# An antibody interface with ribosomal protein bL28

This site on large ribosomal subunit protein bL28 from Phenylobacterium zucineum mixes leucines and alanines with aspartates, lysines and exposed loop backbone. An antibody Fv has to cover the nonpolar surface without stranding the polar groups beside it. All structures and binding outcomes here are predictions from modeled interfaces, not measurements.

Target: MSRRCEITGVGPMVGHNVSHSNIKTKRRFMPNLTKVTVLSDALGQNVTLRVTNAALRTVDAKGGLDAVLLKARDEVLSPRALKIKRQIKAKLAEQPAA

Starting Fv: VH: QVQLVQSGAEVKKPGASVKVSCKASGYTFTDYGMSWVRQAPGQGLEWMGWIFSEYDLTSYNQKLQGRVTMTTDTSTSTAYMELRSLRSDDTAVYYCARLTLGRGMTMDYWGQGTLVTVSS VL: DIVMTQSPDSLAVSLGERATINCKSSQSLTDKNSGNNYVTWYQQKPGQPPKLLIYWTSKRASGVPDRFSGSGSGTDFTLTISSLQAEDVAVYYCQSRYGGVHTFGQGTKLEIK

Here is the predicted structure of the unmutated complex.
């Protein structure tokens, strides 16, 4: 349903087409989203998110999903991505049984 | 390319504190954590803890009983490890190591080590 | 607490022969959700800091020769050097990760027979 990148929050943008008469018309500019499956090393499971190609390149450049999610501001993450971020933090705080 | 350069050797008396620095270069400092590992003479490796300061995350070895604090200074790309209330069995080489979140949280690049000697 | 116990404490192996180092954890290291095992192996040559060899039990780090391999699950893990070279003289450490806590084994010294 959402047309926003789940990692960066990039979504539909409103711009204008200018005619010969200088009349502006609204146009929606949609991001190119790709459904990708990426491993979370901290959770040890695959995570599927809809992201821009730019966001995917960032995941590849930063060595994985976990670092990108942990660095992202909570307010730009989708509800699913934010839940995954919180799970990662909880996993890293986990202690072995005594 | 990636380099971790640690501060020089230190000699301390029991009860004192030591703060070892680790200057990072050749990578984006805030994209990685820093782990600290020590090695007593002739002994094995002992994990002390790690810090991901960008994410407000730390983990410390409970055997150190709260005597250790790890911090970073992002403006100088430097990590610090402070060990308080030193004892003679804290004599060791102290290593910093860059910590990834990927690949199961591995220590992929290591500093040269800092010898800390605790003697009366 | 997790304890990692390596065996043997030391071994001597002839050049070109197979070396096997074992590591046993005090509790299972298998992640309940993924089935993955977070065991890492480090090599420490005399006078040097440790070097990453193997992560995720069996994945070789960049630049590590393919004569090094790792295996295992649960509590039992193995590092194997299929054909020992002179430059492989070192102390080898296994290391567990459970959540945010890391634990090293005591180390295994490998020498040329």
């Amino acid at each position: 349903m959402s047309r926003r990148c789940e990692i960066t929050g990039v979504g539909p943008m409103v711009g204008h087409n200018v005619s010969h008469s200088n009349i502006k018309t609204k146009r929606r500019f949609m991001p190119n989203l790709t459904k990708v499956t990426v491993l979370s090393d901290a959770l040890g499971q695959n995570v599927t998110l809809r992201v821009t190609n730019a966001a995917l390149r960032t995941v590849d450049a930063k060595g994985g999903l976990d670092a990108v999610l942990l660095k992202a501001r909570d307010e730009v993450l989708s509800p699913r991505a934010l839940k995954i971020k919180r799970q990662i933090k909880a996993k890293l705080a986990e202690q072995p049984a005594a | 390319q990636v380099q971790l350069v640690q501060s020089g050797a230190e000699v301390k008396k029991p009860g004192a504190s030591v703060k070892v620095s680790c200057k990072a270069s050749g990578y984006t400092f805030t994209d990685y954590g820093m782990s600290w590992v020590r090695q007593a003479p002739g002994q094995g490796l002992e994990w002390m803890g790690w810090i991901f300061s960008e994410y407000d995350l730390t983990s410390y070895n409970q055997k150190l009983q709260g005597r250790v604090t790890m911090t970073t200074d992002t403006s100088t790309s430097t990590a610090y490890m402070e060990l308080r209330s030193l004892r003679s069995d804290d004599t060791a080489v102290y290593y910093c190591a860059r910590l990834t979140l990927g690949r199961g949280m591995t220590m992929d690049y290591w500093g040269q080590g800092t010898l800390v000697t605790v003697s009366s | 607490d997790i304890v990692m116990t390596q065996s043997p404490d030391s071994l001597a192996v002839s050049l070109g022969e197979r070396a096997t180092i074992n590591c046993k954890s005090s509790q299972s290291l298998t992640d309940k959700n993924s089935g993955n095992n977070y065991v890492t192996w480090y090599q420490q040559k005399p006078g040097q800091p440790p070097k990453l060899l193997i992560y995720w039990t069996s994945k070789r780090a960049s630049g590590v020769p393919d004569r090094f391999s790792g295996s295992g699950s649960g509590t039992d893990f193995t590092l194997t050097i299929s054909s020992l070279q002179a430059e492989d003289v070192a102390v080898y450490y296994c290391q567990s990760r459970y959540g945010g806590v890391h634990t090293f084994g005591q180390g295994t010294k490998l020498e040329i027979k």

Antibody residues carry H: (heavy) or L: (light), and target residues have no prefix. Numbering is sequential along each chain. Each design is made from, and compared with, the best so far, called the parent sequence.

## The CDR3 loops and their neighbors

The first design combines H:G102Q with L:Y98F and is predicted to improve binding. In CDR-H3, glutamine settles against target G63 and G64, where glycine only grazed D41 and G63. In CDR-L3, phenylalanine keeps tyrosine's contacts with E94, Q95 and P96 on the target's tail. The added loop contact may help, but the two effects cannot be separated. Both mutations enter the parent sequence.

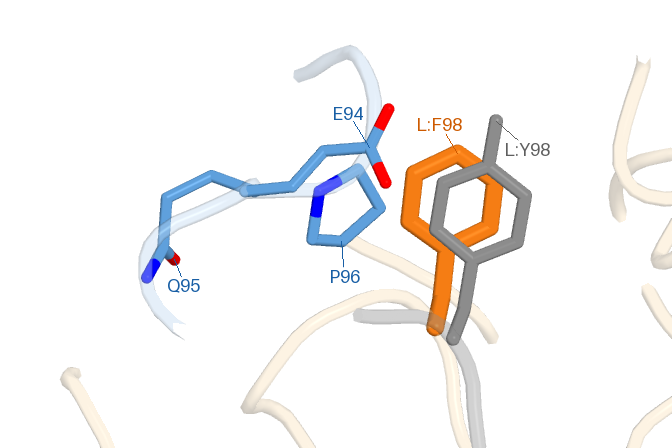
L:Y98F beside E94, Q95 and P96, with the old side chain gray, the new one orange and target residues blue. These views use one predicted model apiece and draw its polar contacts as dashes; the text follows the consensus of the predictions, so the two can differ.

With H:L57W and H:L101K, predicted affinity is much lower. The parent's H:L57 rests on L70, and its H:L101 on D66, A67 and L92; the variant cannot be placed reliably. Extra bulk or a buried charge could disturb this largely nonpolar patch.

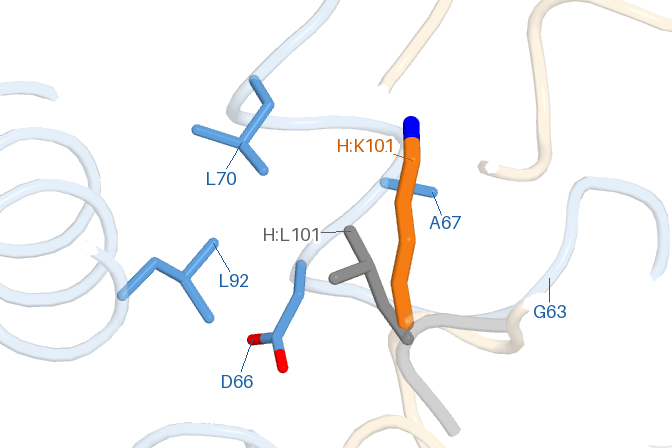
H:L101K overlaid on the parent's pose, with G63, D66, A67, L70 and L92.

L:Y38D is predicted to impair binding. This CDR-L1 tyrosine lightly borders the loop from D41 to G44, whereas aspartate holds no steady contact. Elsewhere, H:D31 loses its salt bridge to K62. Trading a ring for an acid near D41 plausibly suits that loop poorly.

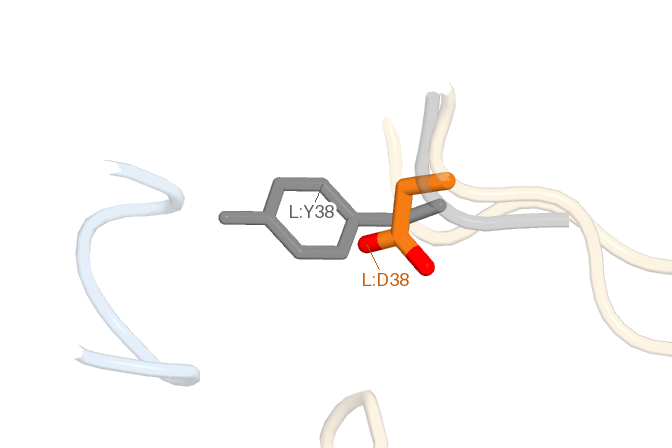
L:Y38D with the parent overlaid on the new pose and no target residue near enough to draw.

The design carrying H:Q102G and L:G100R is far less likely to bind, by the model, and its placement is uncertain. It removes the side chain covering G63 and G64 and replaces a glycine whose backbone hydrogen-bonds to those of L92 and E94. Such a close approach may leave no room for arginine.

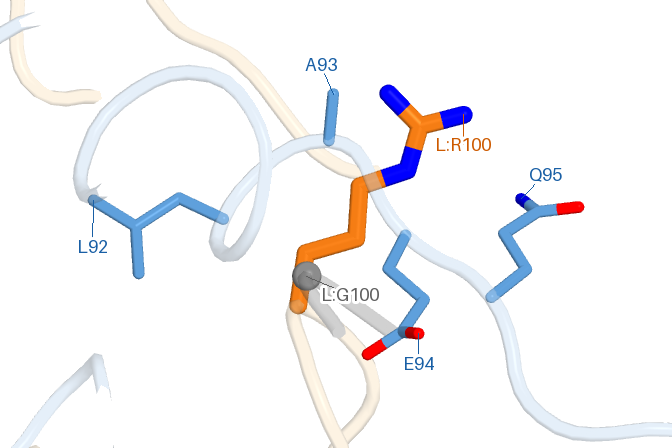
L:G100R with L92, A93, E94 and Q95.

Pairing H:Q102G with H:R103N lowers predicted affinity. Contact with G63 and G64 disappears, as does the hydrogen bond from the H:R103 backbone to D41, leaving both new residues just brushing D41. Either loss could loosen CDR-H3.

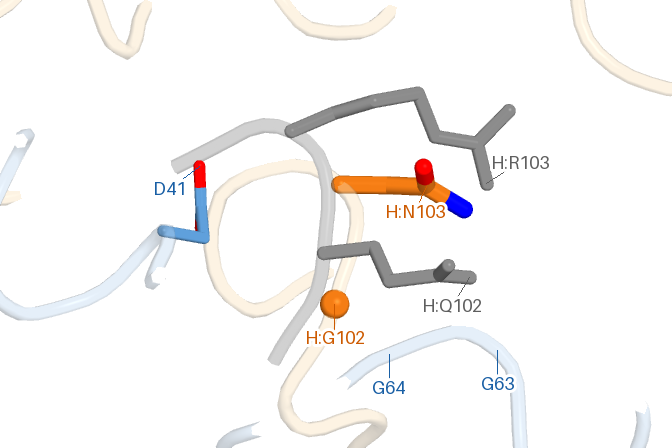
H:Q102G and H:R103N with D41, G63 and G64.

H:G104R is predicted to impair binding. Glycine scarcely reaches D41, while arginine lies against it and hydrogen-bonds to its backbone. However, hydrogen bonds from H:T30 to K71 and from H:Y55 to A67 vanish, suggesting that accommodating arginine shifts the other heavy-chain loops.

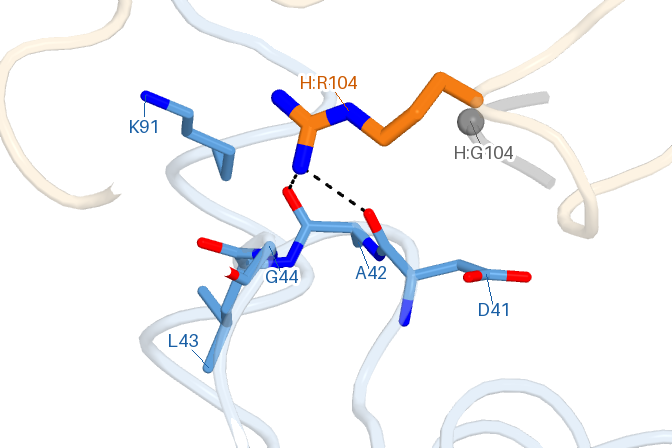
H:G104R with D41, A42, L43, G44 and K91.

Together, H:G104H and L:N36Y make binding less likely, by the model. Histidine stays as marginal to D41 as glycine was. Tyrosine exchanges asparagine's faint contact with G44 for packing against L39, while L:I2 loses P96. These contacts do not clearly explain the decline.

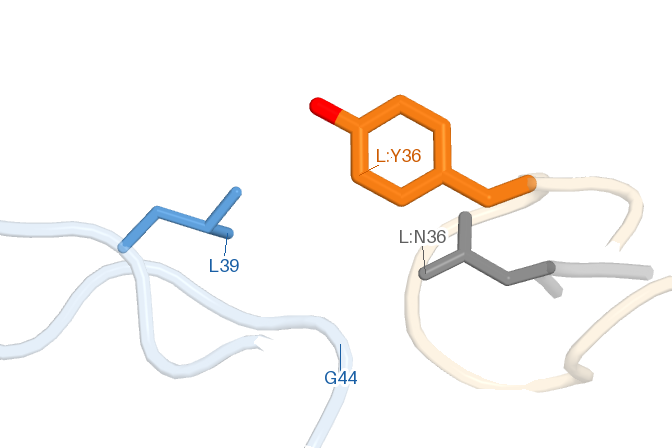
L:N36Y with L39 and G44.

## The lysines, the helix face and the tail

H:D31Q leaves predicted affinity about the same. The CDR-H1 aspartate forms salt bridges with K62 and K71, whereas glutamine only skims K62, and nearby hydrogen bonds also go. The bridges may be worth little overall, as is common when water competes for charged groups. The parent sequence keeps aspartate.

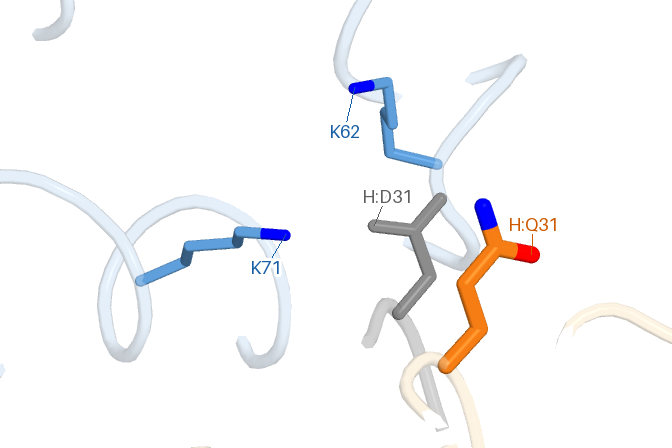
H:D31Q with K62 and K71.

Predicted binding is essentially unchanged by L:V101T, which is not carried forward. Threonine sits against P96 just as valine does, so their shared branched shape seems sufficient.

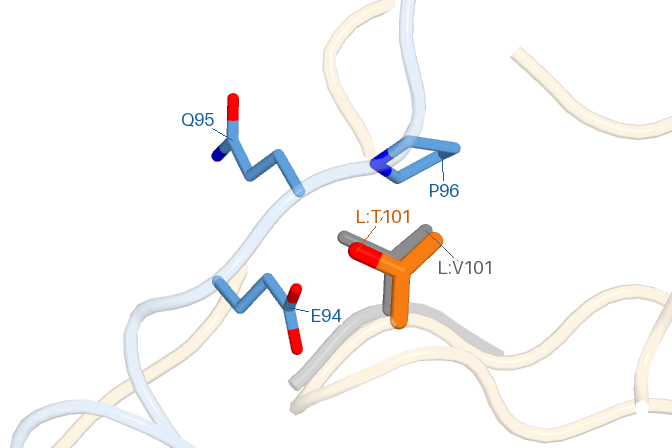
L:V101T with E94, Q95 and P96.

H:Q102S with L:G99D is predicted to impair binding severely, and yields no dependable structure of the complex. Serine may be too short to cover G63 and G64. Aspartate adds bulk and charge where glycine lies lightly beside K91, L92 and acidic E94. Either could be responsible.

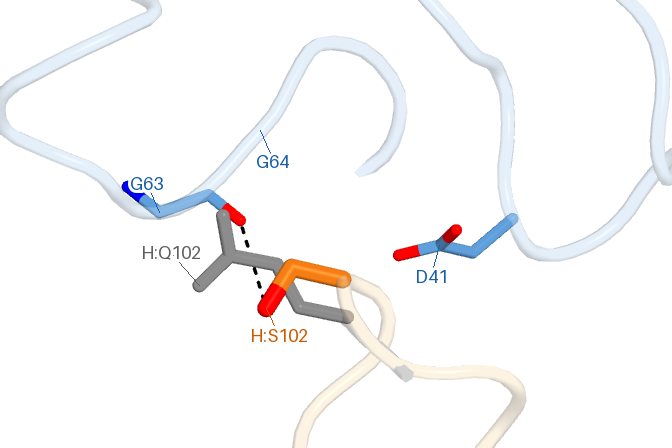
H:Q102S with D41, G63 and G64.

For H:L101P, predicted affinity is lower. Leucine spans D66, A67 and L92, but proline retains only A67, and neighboring H:Q102 loses G64. CDR-H2 gains contacts with K89 and L92, apparently too little to offset a shorter side chain and stiffer backbone.

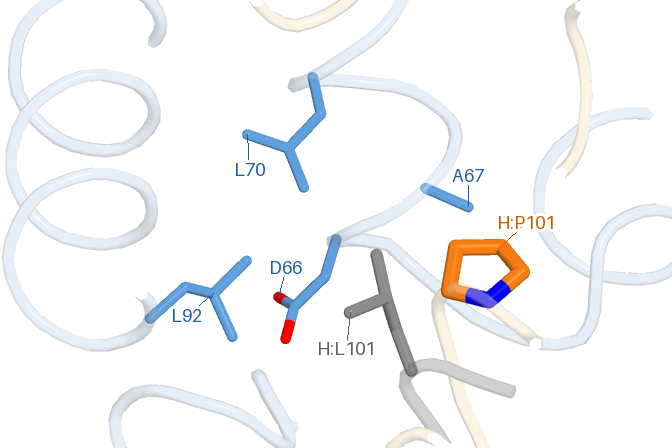
H:L101P with D66, A67, L70 and L92.

Combining L:F98Y and L:G99T makes the Fv much less likely to bind, by the model, with no trustworthy placement. Tyrosine met the same tail residues as phenylalanine in the starting design, so suspicion falls on threonine crowding the loop near K91, L92 and E94. That mutation is not tested alone.

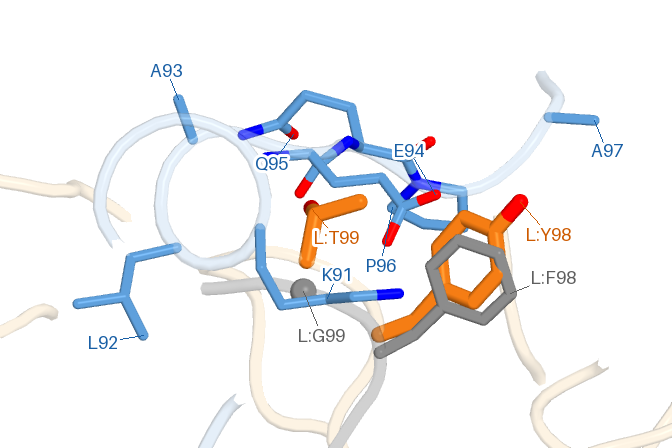
L:F98Y and L:G99T overlaid on the parent's pose, with K91 through A97.

## The D41 loop and the surface under CDR-H3

L:Y38L plus L:R97L sharply lowers predicted affinity. In the parent, tyrosine skirts D41 through G44 and arginine just reaches A42; the variant's contacts are unresolved. Leucines may remove polar groups or structural support needed around this loop.

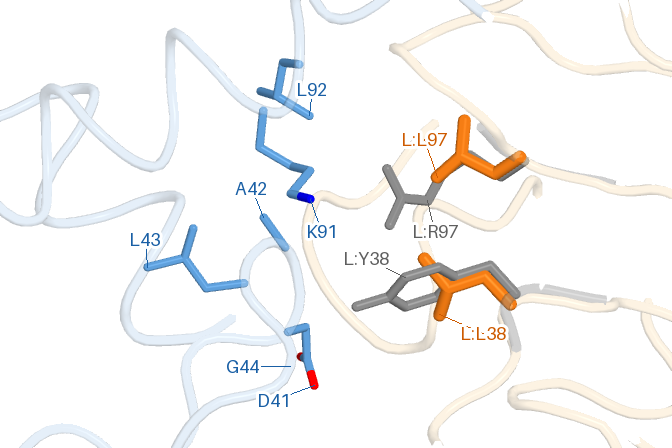
L:Y38L and L:R97L overlaid on the parent's pose, with D41 through G44, K91 and L92.

With H:E54D and L:W56R, predicted affinity is higher. The CDR-L2 tryptophan lay against L39 and D41; arginine keeps the L39 contact and forms a salt bridge with D41. D41 also gains hydrogen bonds from L:Y38 and the H:G104 backbone. The shortened acid, H:D54, still meets K71. Better pairing of D41 is the likeliest explanation, though neither mutation is isolated. Both join the parent sequence.

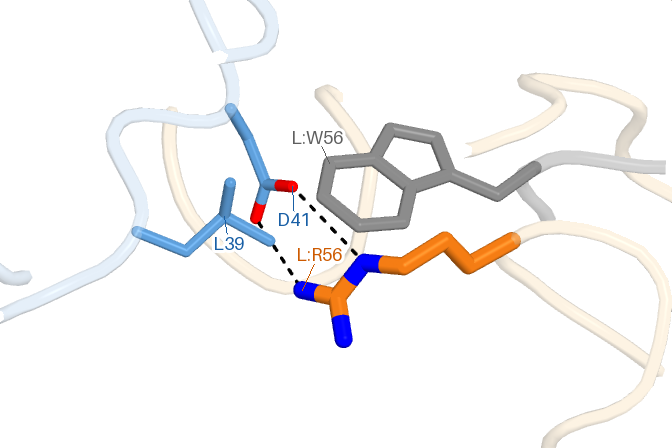
L:W56R with L39 and D41.

H:Q102M makes little difference to predicted binding. Methionine covers G63 and G64 as glutamine does, suggesting that reach matters more than the amide. Glutamine stays.

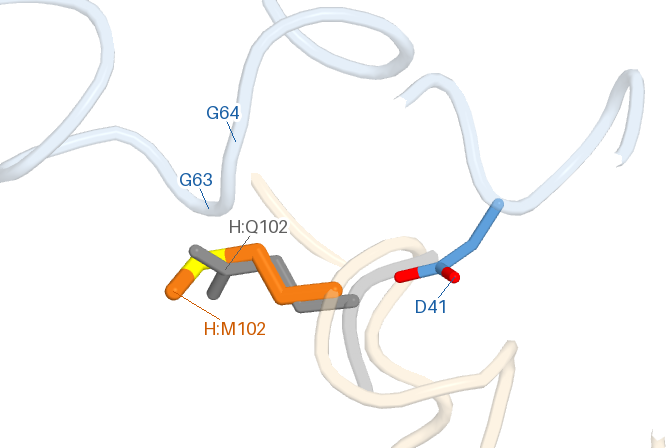
H:Q102M with D41, G63 and G64.

H:L101F is predicted to improve binding. Phenylalanine keeps leucine's contacts with D66 and A67 and extends to L70. H:F52 also comes against L70 and K71, while H:Y55 leaves L70. A broad ring probably fills this helix face better than leucine or proline, and the mutation is kept.

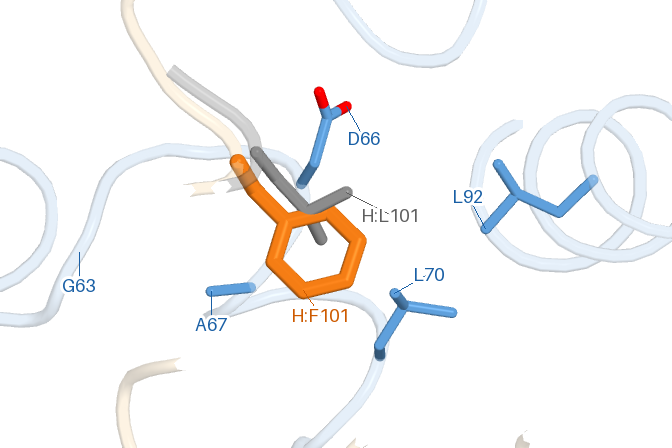
H:L101F with G63, D66, A67, L70 and L92.

H:G104P gives much lower predicted affinity. Proline lacks a backbone NH, and glycine's hydrogen bond to D41 disappears. H:F101 also loses D66, and H:M105 loses A42. Taken with the arginine and histidine designs, this suggests that the position needs glycine's small size or flexibility.

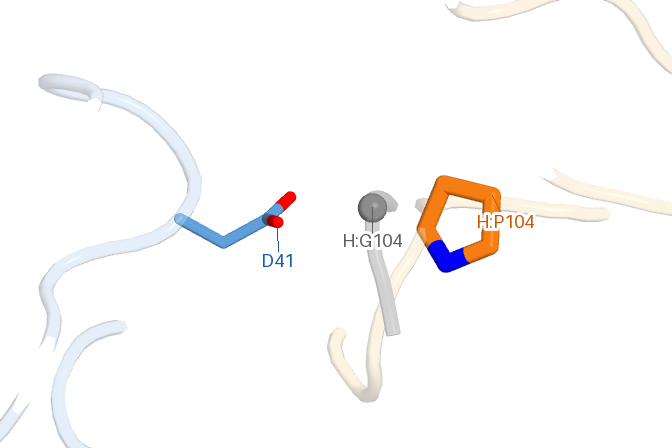
H:G104P with D41.

## The whole interface

The best design carries H:E54D, H:L101F, H:G102Q, L:W56R and L:Y98F. Its interface is modeled with confidence, and its predicted affinity is far higher than that of the starting Fv.

Final Fv: VH: QVQLVQSGAEVKKPGASVKVSCKASGYTFTDYGMSWVRQAPGQGLEWMGWIFSDYDLTSYNQKLQGRVTMTTDTSTSTAYMELRSLRSDDTAVYYCARLTFQRGMTMDYWGQGTLVTVSS VL: DIVMTQSPDSLAVSLGERATINCKSSQSLTDKNSGNNYVTWYQQKPGQPPKLLIYRTSKRASGVPDRFSGSGSGTDFTLTISSLQAEDVAVYYCQSRFGGVHTFGQGTKLEIK

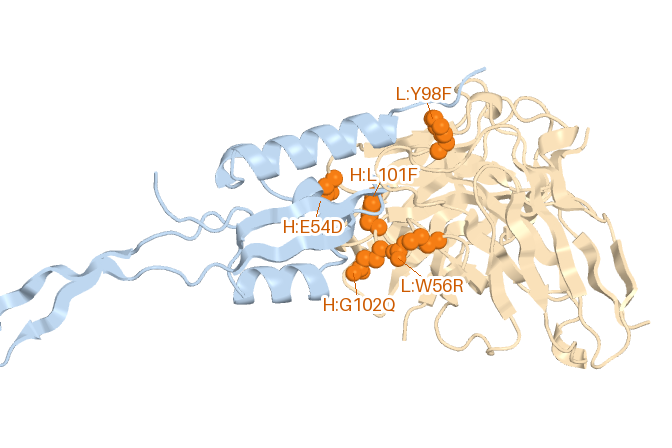
The final complex, with the target pale blue, the Fv pale orange and mutated side chains as orange spheres.

The predictions favor an aromatic side chain at H:101 against D66, A67 and L70, flanked by nonpolar H:F52 and H:L57, and a long, neutral one at H:102 over G63 and G64. Around D41, they favor positive charge and hydrogen-bond donors: L:R56, L:Y38, L:R97 and the backbones of H:R103 and H:G104. From L92 into the tail, the preferred arrangement has a ring at L:98, glycines at L:99 and L:100, and valine or threonine at L:101. The charge at H:31 appears dispensable.

The predictions argue against proline at H:101, an acid at L:38 and replacing H:G104. Shortening H:Q102, replacing the CDR-L3 glycines, putting lysine at H:101 and introducing leucines around D41 also look risky, although that evidence comes only from paired mutations.